Interviewer: An aspartate sits beside a glutamate in a loop of our target, tropinesterase. The target sequence is: MPTPMIHFMREFFMVGGRKLSYLDFGGPGEPLLALHGHYNEASAFAPLAGALAPRWRVIALDQRGHGESDRAPGYERDDYVADVLALHRHLGVGPVPVLGHSLGGVNAYQFAARHPDEVSGLIVEDIGAVVDCDWSFTTRLPRTAPSRGALSRALGAAAPYLECSFRQSDRGWGFSFGIEDTVASQKALCGDHWDDWTALSCPALLVRGTRSDELTAGHARDMVARGGRRTRLVELPAGHVVHHDAPERFAAEVMAFLSGP

The starting nanobody is: EVQLVESGGGLVQPGGSLRLSCAASGFIFSWRSMSWVRQAPGKGLEWIGRIDSEGTTDYNPSLKSLVTISRDNSKNTLYLQMNSLRAEDTATYYCARENVYFPPILDIWGQGTTVTVSS

This is the structural model for those sequences.
Amino acid sequence: MPTPMIHFMREFFMVGGRKLSYLDFGGPGEPLLALHGHYNEASAFAPLAGALAPRWRVIALDQRGHGESDRAPGYERDDYVADVLALHRHLGVGPVPVLGHSLGGVNAYQFAARHPDEVSGLIVEDIGAVVDCDWSFTTRLPRTAPSRGALSRALGAAAPYLECSFRQSDRGWGFSFGIEDTVASQKALCGDHWDDWTALSCPALLVRGTRSDELTAGHARDMVARGGRRTRLVELPAGHVVHHDAPERFAAEVMAFLSGP
Amino acid sequence: EVQLVESGGGLVQPGGSLRLSCAASGFIFSWRSMSWVRQAPGKGLEWIGRIDSEGTTDYNPSLKSLVTISRDNSKNTLYLQMNSLRAEDTATYYCARENVYFPPILDIWGQGTTVTVSS
Repeated sequence: MPTPMIHFMREFFMVGGRKLSYLDFGGPGEPLLALHGHYNEASAFAPLAGALAPRWRVIALDQRGHGESDRAPGYERDDYVADVLALHRHLGVGPVPVLGHSLGGVNAYQFAARHPDEVSGLIVEDIGAVVDCDWSFTTRLPRTAPSRGALSRALGAAAPYLECSFRQSDRGWGFSFGIEDTVASQKALCGDHWDDWTALSCPALLVRGTRSDELTAGHARDMVARGGRRTRLVELPAGHVVHHDAPERFAAEVMAFLSGP
Repeated sequence: EVQLVESGGGLVQPGGSLRLSCAASGFIFSWRSMSWVRQAPGKGLEWIGRIDSEGTTDYNPSLKSLVTISRDNSKNTLYLQMNSLRAEDTATYYCARENVYFPPILDIWGQGTTVTVSS
């Protein structure tokens, strides 16, 4: 059997003088917006897009400072939400499901809370209503290496998680993102976001990795309790990046949520 | 400021037991998986084991019968119980916090406490 090709079109749009990139995985299905976490990019959603086709057409944003999108001077909560709104308006679609992992999960539920008429359903992958994880330690990560293999070896167990963001330049191999930018972004992400979570009016699926420190079982139960009967929780045998650790089960749970009430 | 401070080290006779403590501050301790690591003089780092936020432990197979890791979330404290100590267990012992994105990478370390097993 030939290896399946992952088909997508890379597109661009302007937000306040900055060029942002997204991947349109195409097909005849209804659009779904996908938002990645720090250090990642739109292409990480390719397996999900394949699994949801042909019913759903995944459109994955390279968020500011990631993937093929421009870097920005700011990485505040309002900045990220404005980018999602700008993408939604650029696409000219009606209410859509929005899926987000980690950073993208908070961006997704803040977008849904602040623009409820634009979101028909919400999938939040392994992030809570309270975020408490400083990333200043990442300033010790290598900025460049002489080869792709050397960069991968220097990152060790983290490498598979970051490989989509590897880029070659005249200085060697490095990342599409700025480490200091992501430290600032994560610092702004830390805090209490319960007001946004409890303001949600659409159905929500919360996906927890059972080995994750980012979303504990207790905090996930609190989110379900405060989210009411519109909020469902699934727990999968995974760490923080559930779509990487359990891709088939993750896709199956997303499809079940999108197909049901 | 995130801090980990180990205590309880000292001199112990072969065959003895010792419990080390690690006091945590500046983060939500009950949410984080934690590890113990040791470094014998002139040697590399040796991972001892870990405990997750729900109390589940995993140990270095070579040390599993000698150590027990526990935590008290109400006191923000991690513990290492060591039994049947031998001269080769002489080391500096560190507690460390596991990274959320990059396990098993340890992102915050204490300064260590020294255990000397003297025959």

How are its mutants judged?

Designer: Every structure and outcome here is computed, with nothing measured at the bench. Numbering runs sequentially along each chain, which makes that aspartate the target's Asp213.

Interviewer: What does isoleucine in place of the binder's Glu98, in CDR3, do?

Designer: It outperforms the start in silico and becomes the template, the design that further substitutions build on. The start has no reliable binding pose, and Ile98 makes no lasting target contact, so contacts don't explain the gain.

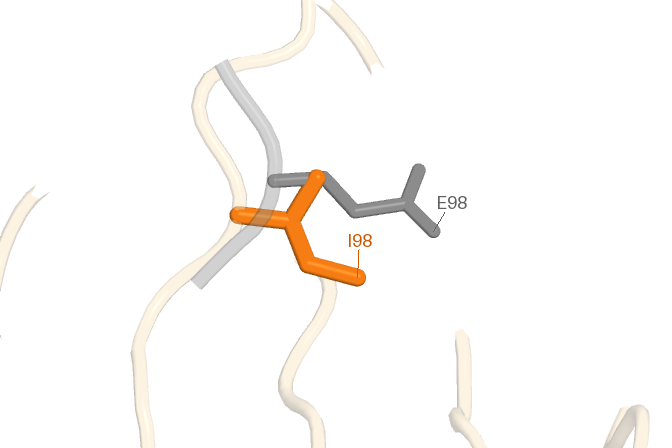
Isoleucine in place of Glu98, old side chain gray and new orange, with no target residue (blue in close-ups) near enough to draw. Each close-up shows one of several predicted models, with close polar atoms joined by dashes; the text follows the consensus of the predictions, so the two can differ.

Interviewer: And threonine in place of Ser53, in CDR2?

Designer: That mutant comes out far behind in the prediction. Ser53 grazes the target's Asp213 and Thr216, and with threonine no dependable pose emerges. Such light contacts hardly explain the loss.

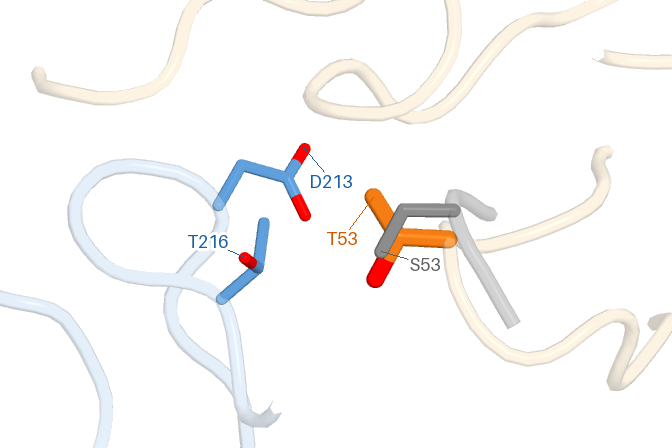
Threonine in place of Ser53, with target Asp213 and Thr216.

Interviewer: What about threonine in place of Val100, phenylalanine in place of Tyr101 and leucine in place of Asp107, all in CDR3?

Designer: Together they come out ahead and are kept. The pose shifts: Thr100 rests more lightly on target Asp213, and residue 101 trades target Trp135 for Tyr39, Tyr161 and Val241. Residue 107 exchanges packing against target Phe137 for a backbone hydrogen bond to Arg140. The binder's Arg32 also gains salt bridges to target Asp132 and Glu214. No single substitution can take the credit.

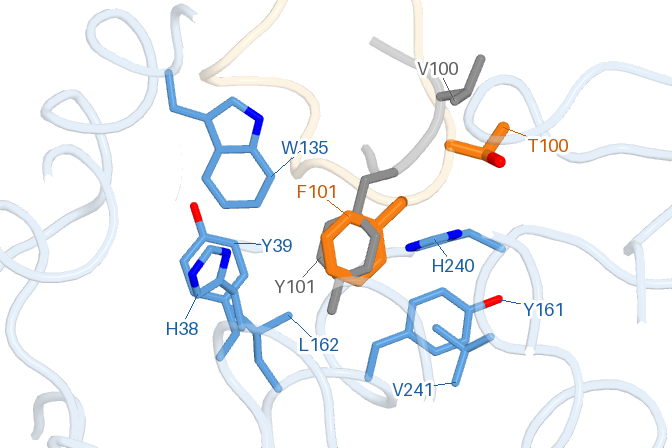
Phenylalanine in place of Tyr101 and threonine in place of Val100, with target Tyr39, Trp135, Tyr161 and His240.

Interviewer: Now threonine in place of Ser53, tyrosine in place of Phe101 and aspartate in place of Leu107?

Designer: This outperforms the template in silico and replaces it. In another shifted pose, Tyr101 hydrogen-bonds to the backbone of target His38 and returns to Trp135, while Asp107 regains target Phe137. The binder's Thr100 now hydrogen-bonds to the backbone of target Asp213. Thr53 only brushes the target, yet is tolerated here, suggesting that its effect depends on context.

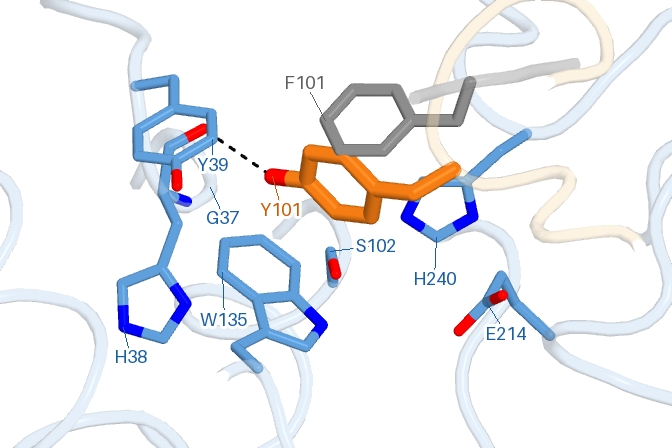
Tyrosine in place of Phe101, with target His38, Trp135, Glu214 and His240.

Interviewer: How does serine in place of Arg97, in CDR3, fare?

Designer: It underperforms badly in silico. Arg97 only skims target Cys133 and Asp134, but serine holds no contact at all. The pose moves, and the binder's Ile28 and Thr100 lose their hydrogen bonds. A long, positive side chain may help position the binder near this acidic loop.

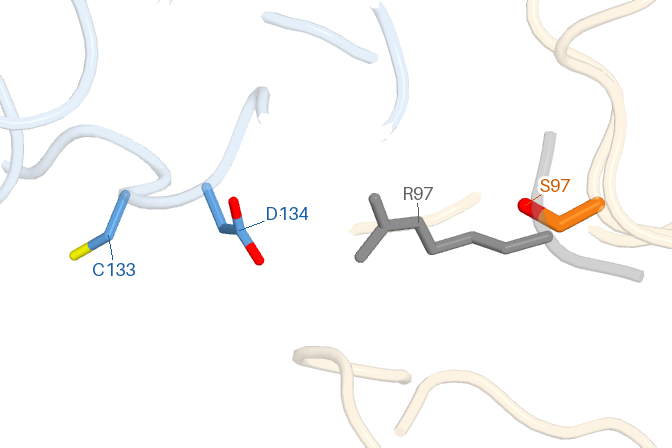
Serine in place of Arg97, with target Cys133 and Asp134.

Interviewer: Take lysine in place of Arg32 in CDR1, isoleucine in place of Thr100 and phenylalanine in place of Tyr101.

Designer: The prediction puts that far behind, without a trustworthy pose. In the template, Arg32 leans on target Cys133, while Thr100 and Tyr101 hydrogen-bond to the target's backbone. Removing both hydroxyls might matter, but the effects can't be separated.

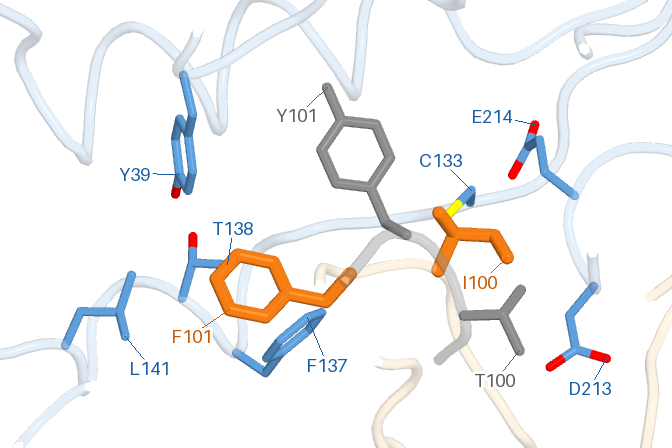
Phenylalanine in place of Tyr101 and isoleucine in place of Thr100, with target Tyr39, Phe137, Asp213 and Glu214.

Interviewer: And tyrosine in place of Arg97?

Designer: It also falls far behind. Tyrosine packs against target Asp134 and hydrogen-bonds to it, but the binder's Trp31 and Ile105 lose packing against target Asp132 and Phe137, respectively. Both serine and tyrosine remove a positive charge, which may count for more than added contacts.

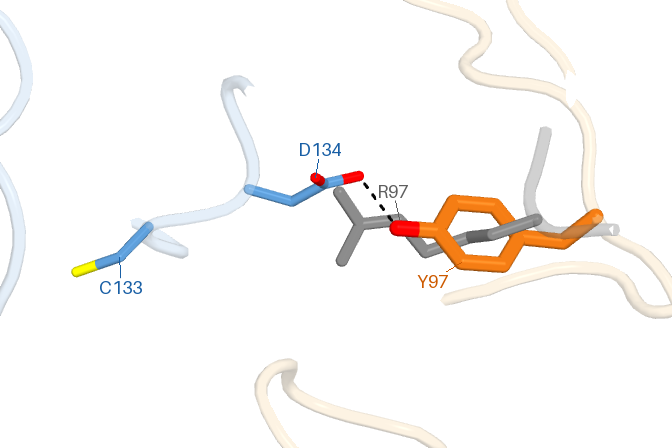
Tyrosine in place of Arg97, with target Cys133 and Asp134.

Interviewer: What happens with phenylalanine in place of Trp31, in CDR1?

Designer: It comes out ahead in the prediction and is carried forward. The smaller ring releases target Asp132 but keeps Val130, Thr216 and His219. In CDR2, Thr53 settles against target Thr216, and Glu54 gains a salt bridge to target Arg221. Less bulk may let that loop sit closer.

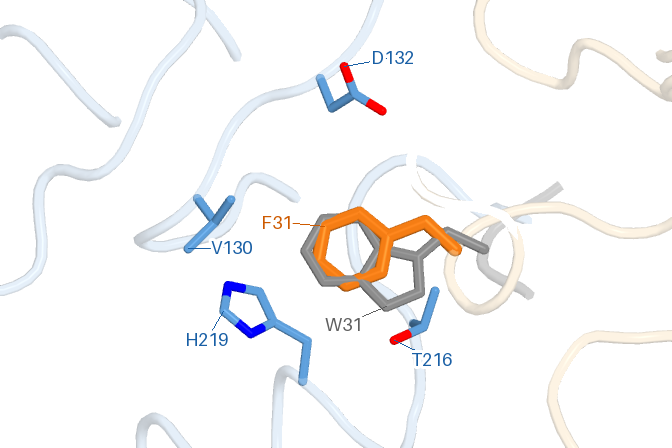
Phenylalanine in place of Trp31, with target Val130, Asp132, Thr216 and His219.

Interviewer: How about methionine in place of Tyr101 and glycine in place of Pro103, in CDR3?

Designer: The pair outperforms in silico, giving a new template. Residue 101 moves from target Trp135, Glu214 and His240 to Tyr39 and Phe137. Glycine gives up proline's contacts with target Ala157, Ala158 and Tyr161, while the binder's Phe102 picks up that tyrosine. Added flexibility plausibly helps the loop fit these aromatics, though neither substitution is tested alone.

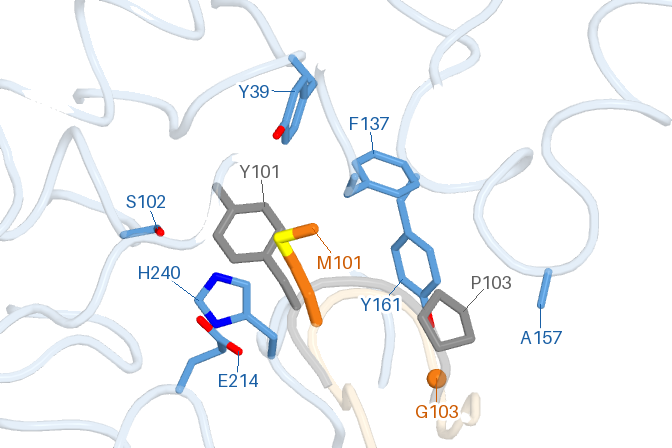
Methionine in place of Tyr101 and glycine in place of Pro103, with target Tyr39, Phe137, Ala157 and Tyr161.

Interviewer: Consider arginine in place of Phe27 and tyrosine in place of Ser33, in CDR1, with tyrosine in place of Thr100.

Designer: That mutant underperforms severely, with no convincing pose. Phe27 only grazes target Asp132, but Ser33 and Thr100 both hydrogen-bond to target Asp213. Large rings probably crowd a spot that suits small polar residues.

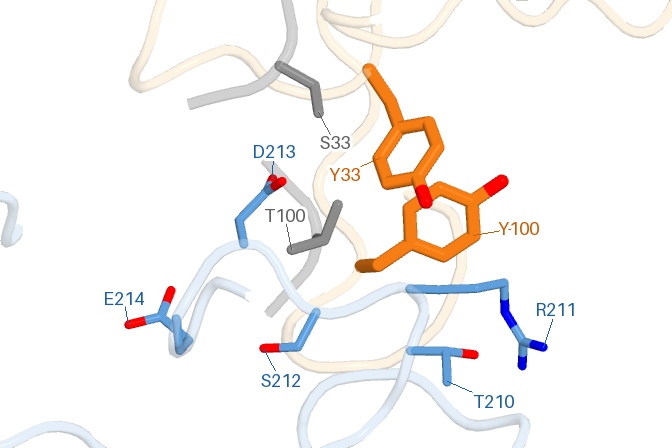
Tyrosine in place of both Thr100 and Ser33, with target Ser212, Asp213 and Glu214.

Interviewer: And leucine in place of Phe31?

Designer: It comes out behind. Packing against target Val130, Thr216 and His219 dwindles to faint contact with Asp213 and Thr216, and the binder's Ile28 lets go of target Asp132. This patch seems to prefer a flat ring.

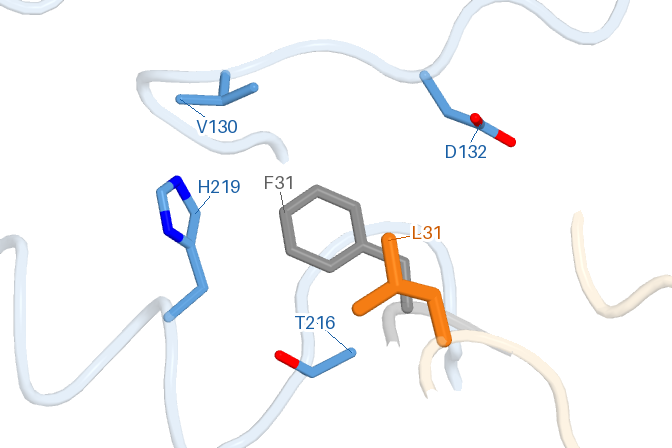
Leucine in place of Phe31, with target Val130, Asp132, Thr216 and His219.

Interviewer: What of arginine in place of Phe27, lysine in place of Phe31 and aspartate in place of Ser33?

Designer: In silico, they underperform by a wide margin. Arg27 finds no stable partner, and Lys31 loses the ring's packing. Asp33 keeps the backbone hydrogen bond to target Asp213 but sets a negative charge beside it. Repulsion and lost packing may both contribute.

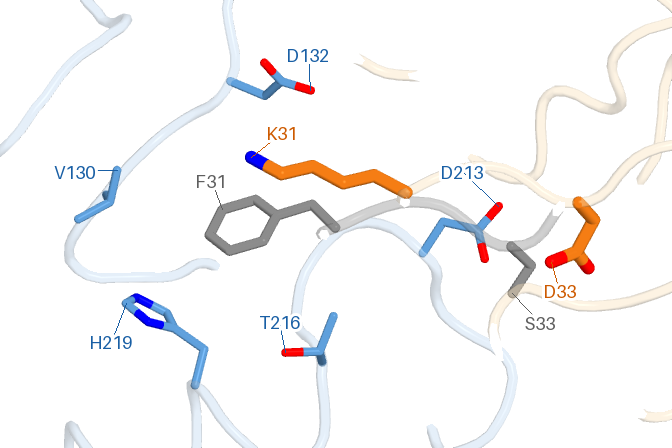
Lysine in place of Phe31 and aspartate in place of Ser33, with target Val130, Asp213, Thr216 and His219.

Interviewer: Suppose we have tryptophan in place of Phe31, tyrosine in place of Met101 and threonine in place of CDR3's Ile105?

Designer: That comes out behind in the prediction. Trp31 adds target Asp132, and Tyr101 adds target Trp135, Glu214 and His240, while residue 105 has no lasting contact either way. However, the binder's Ile28 loses target Asp132, and its Arg32 loses a salt bridge to target Glu214. The bigger rings may displace useful neighbours.

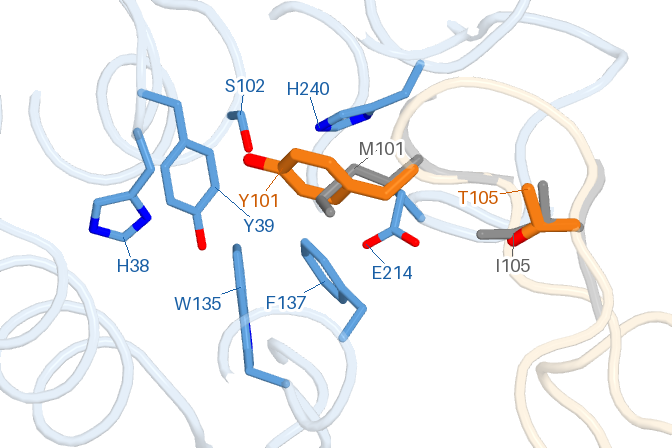
Tyrosine in place of Met101 and threonine in place of Ile105, with target Tyr39, Trp135, Phe137 and His240.

Interviewer: And histidine in place of Arg32?

Designer: It underperforms the template. The salt bridge to target Glu214 gives way to a hydrogen bond to the backbone of Asp132, and the binder's Phe31 slips off target Thr216. Shorter and mostly neutral, histidine appears a poorer match for these acids.

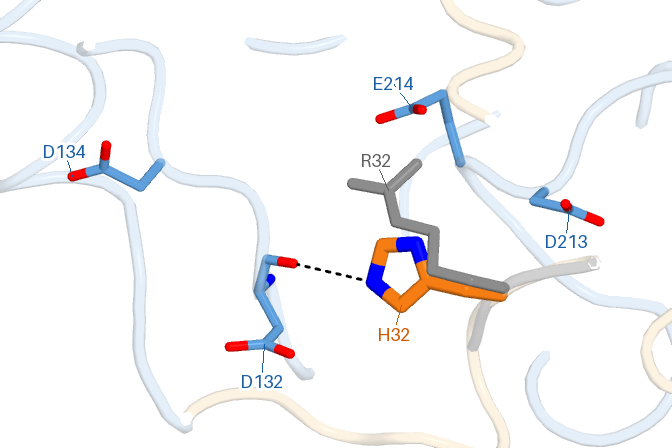
Histidine in place of Arg32, with target Asp132, Asp134, Asp213 and Glu214.

Interviewer: What about histidine in place of Thr100?

Designer: It lands far behind in the prediction. Histidine still hydrogen-bonds to target Asp213, but loses threonine's bond to that residue's backbone and its packing against target Ser212. The exact fit seems to matter more than polarity alone.

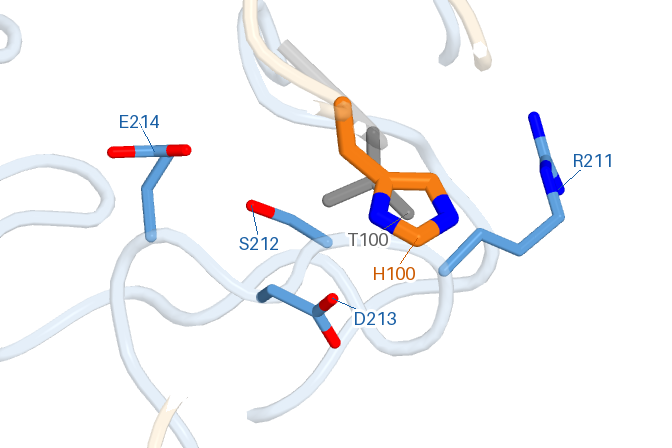
Histidine in place of Thr100, with target Arg211, Ser212, Asp213 and Glu214.

Interviewer: Which design is best overall?

Designer: The template carrying Phe31, Thr53, Ile98, Thr100, Met101 and Gly103 far outperforms the start in silico, with a confidently predicted interface. Its sequence is: EVQLVESGGGLVQPGGSLRLSCAASGFIFSFRSMSWVRQAPGKGLEWIGRIDTEGTTDYNPSLKSLVTISRDNSKNTLYLQMNSLRAEDTATYYCARINTMFGPILDIWGQGTTVTVSS

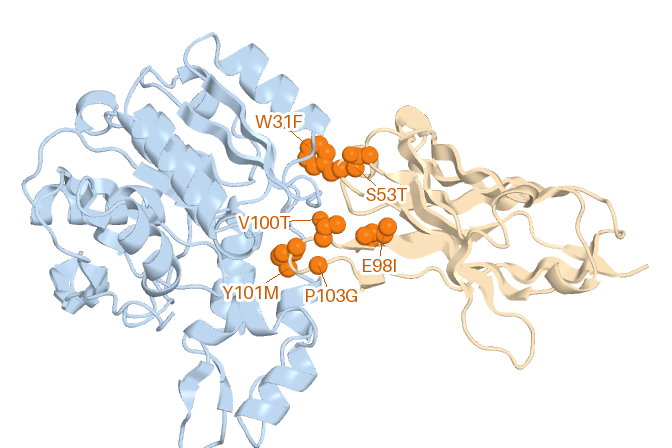
The whole final complex, target pale blue and binder pale orange, with side chains that differ from the start as orange spheres.

Interviewer: So what does this target want from a binder?

Designer: The predictions favor small hydroxyl residues, Ser33 and Thr100, around target Asp213. They favor complementary charges too: the binder's Arg32, Arg97 and Glu54 pair with target Glu214, Asp134 and Arg221, respectively. Ile28 holds target Asp132 through its backbone and by packing.

A modest aromatic ring at binder position 31 suits target Val130, Thr216 and His219. Hydrophobic Met101 and Phe102, followed by glycine, cover the target's Tyr39, Phe137 and Tyr161.

The predictions argue against bulk or negative charge beside target Asp213, against replacing the binder's Arg32 or Arg97, and against larger rings that gain contacts at their neighbours' expense.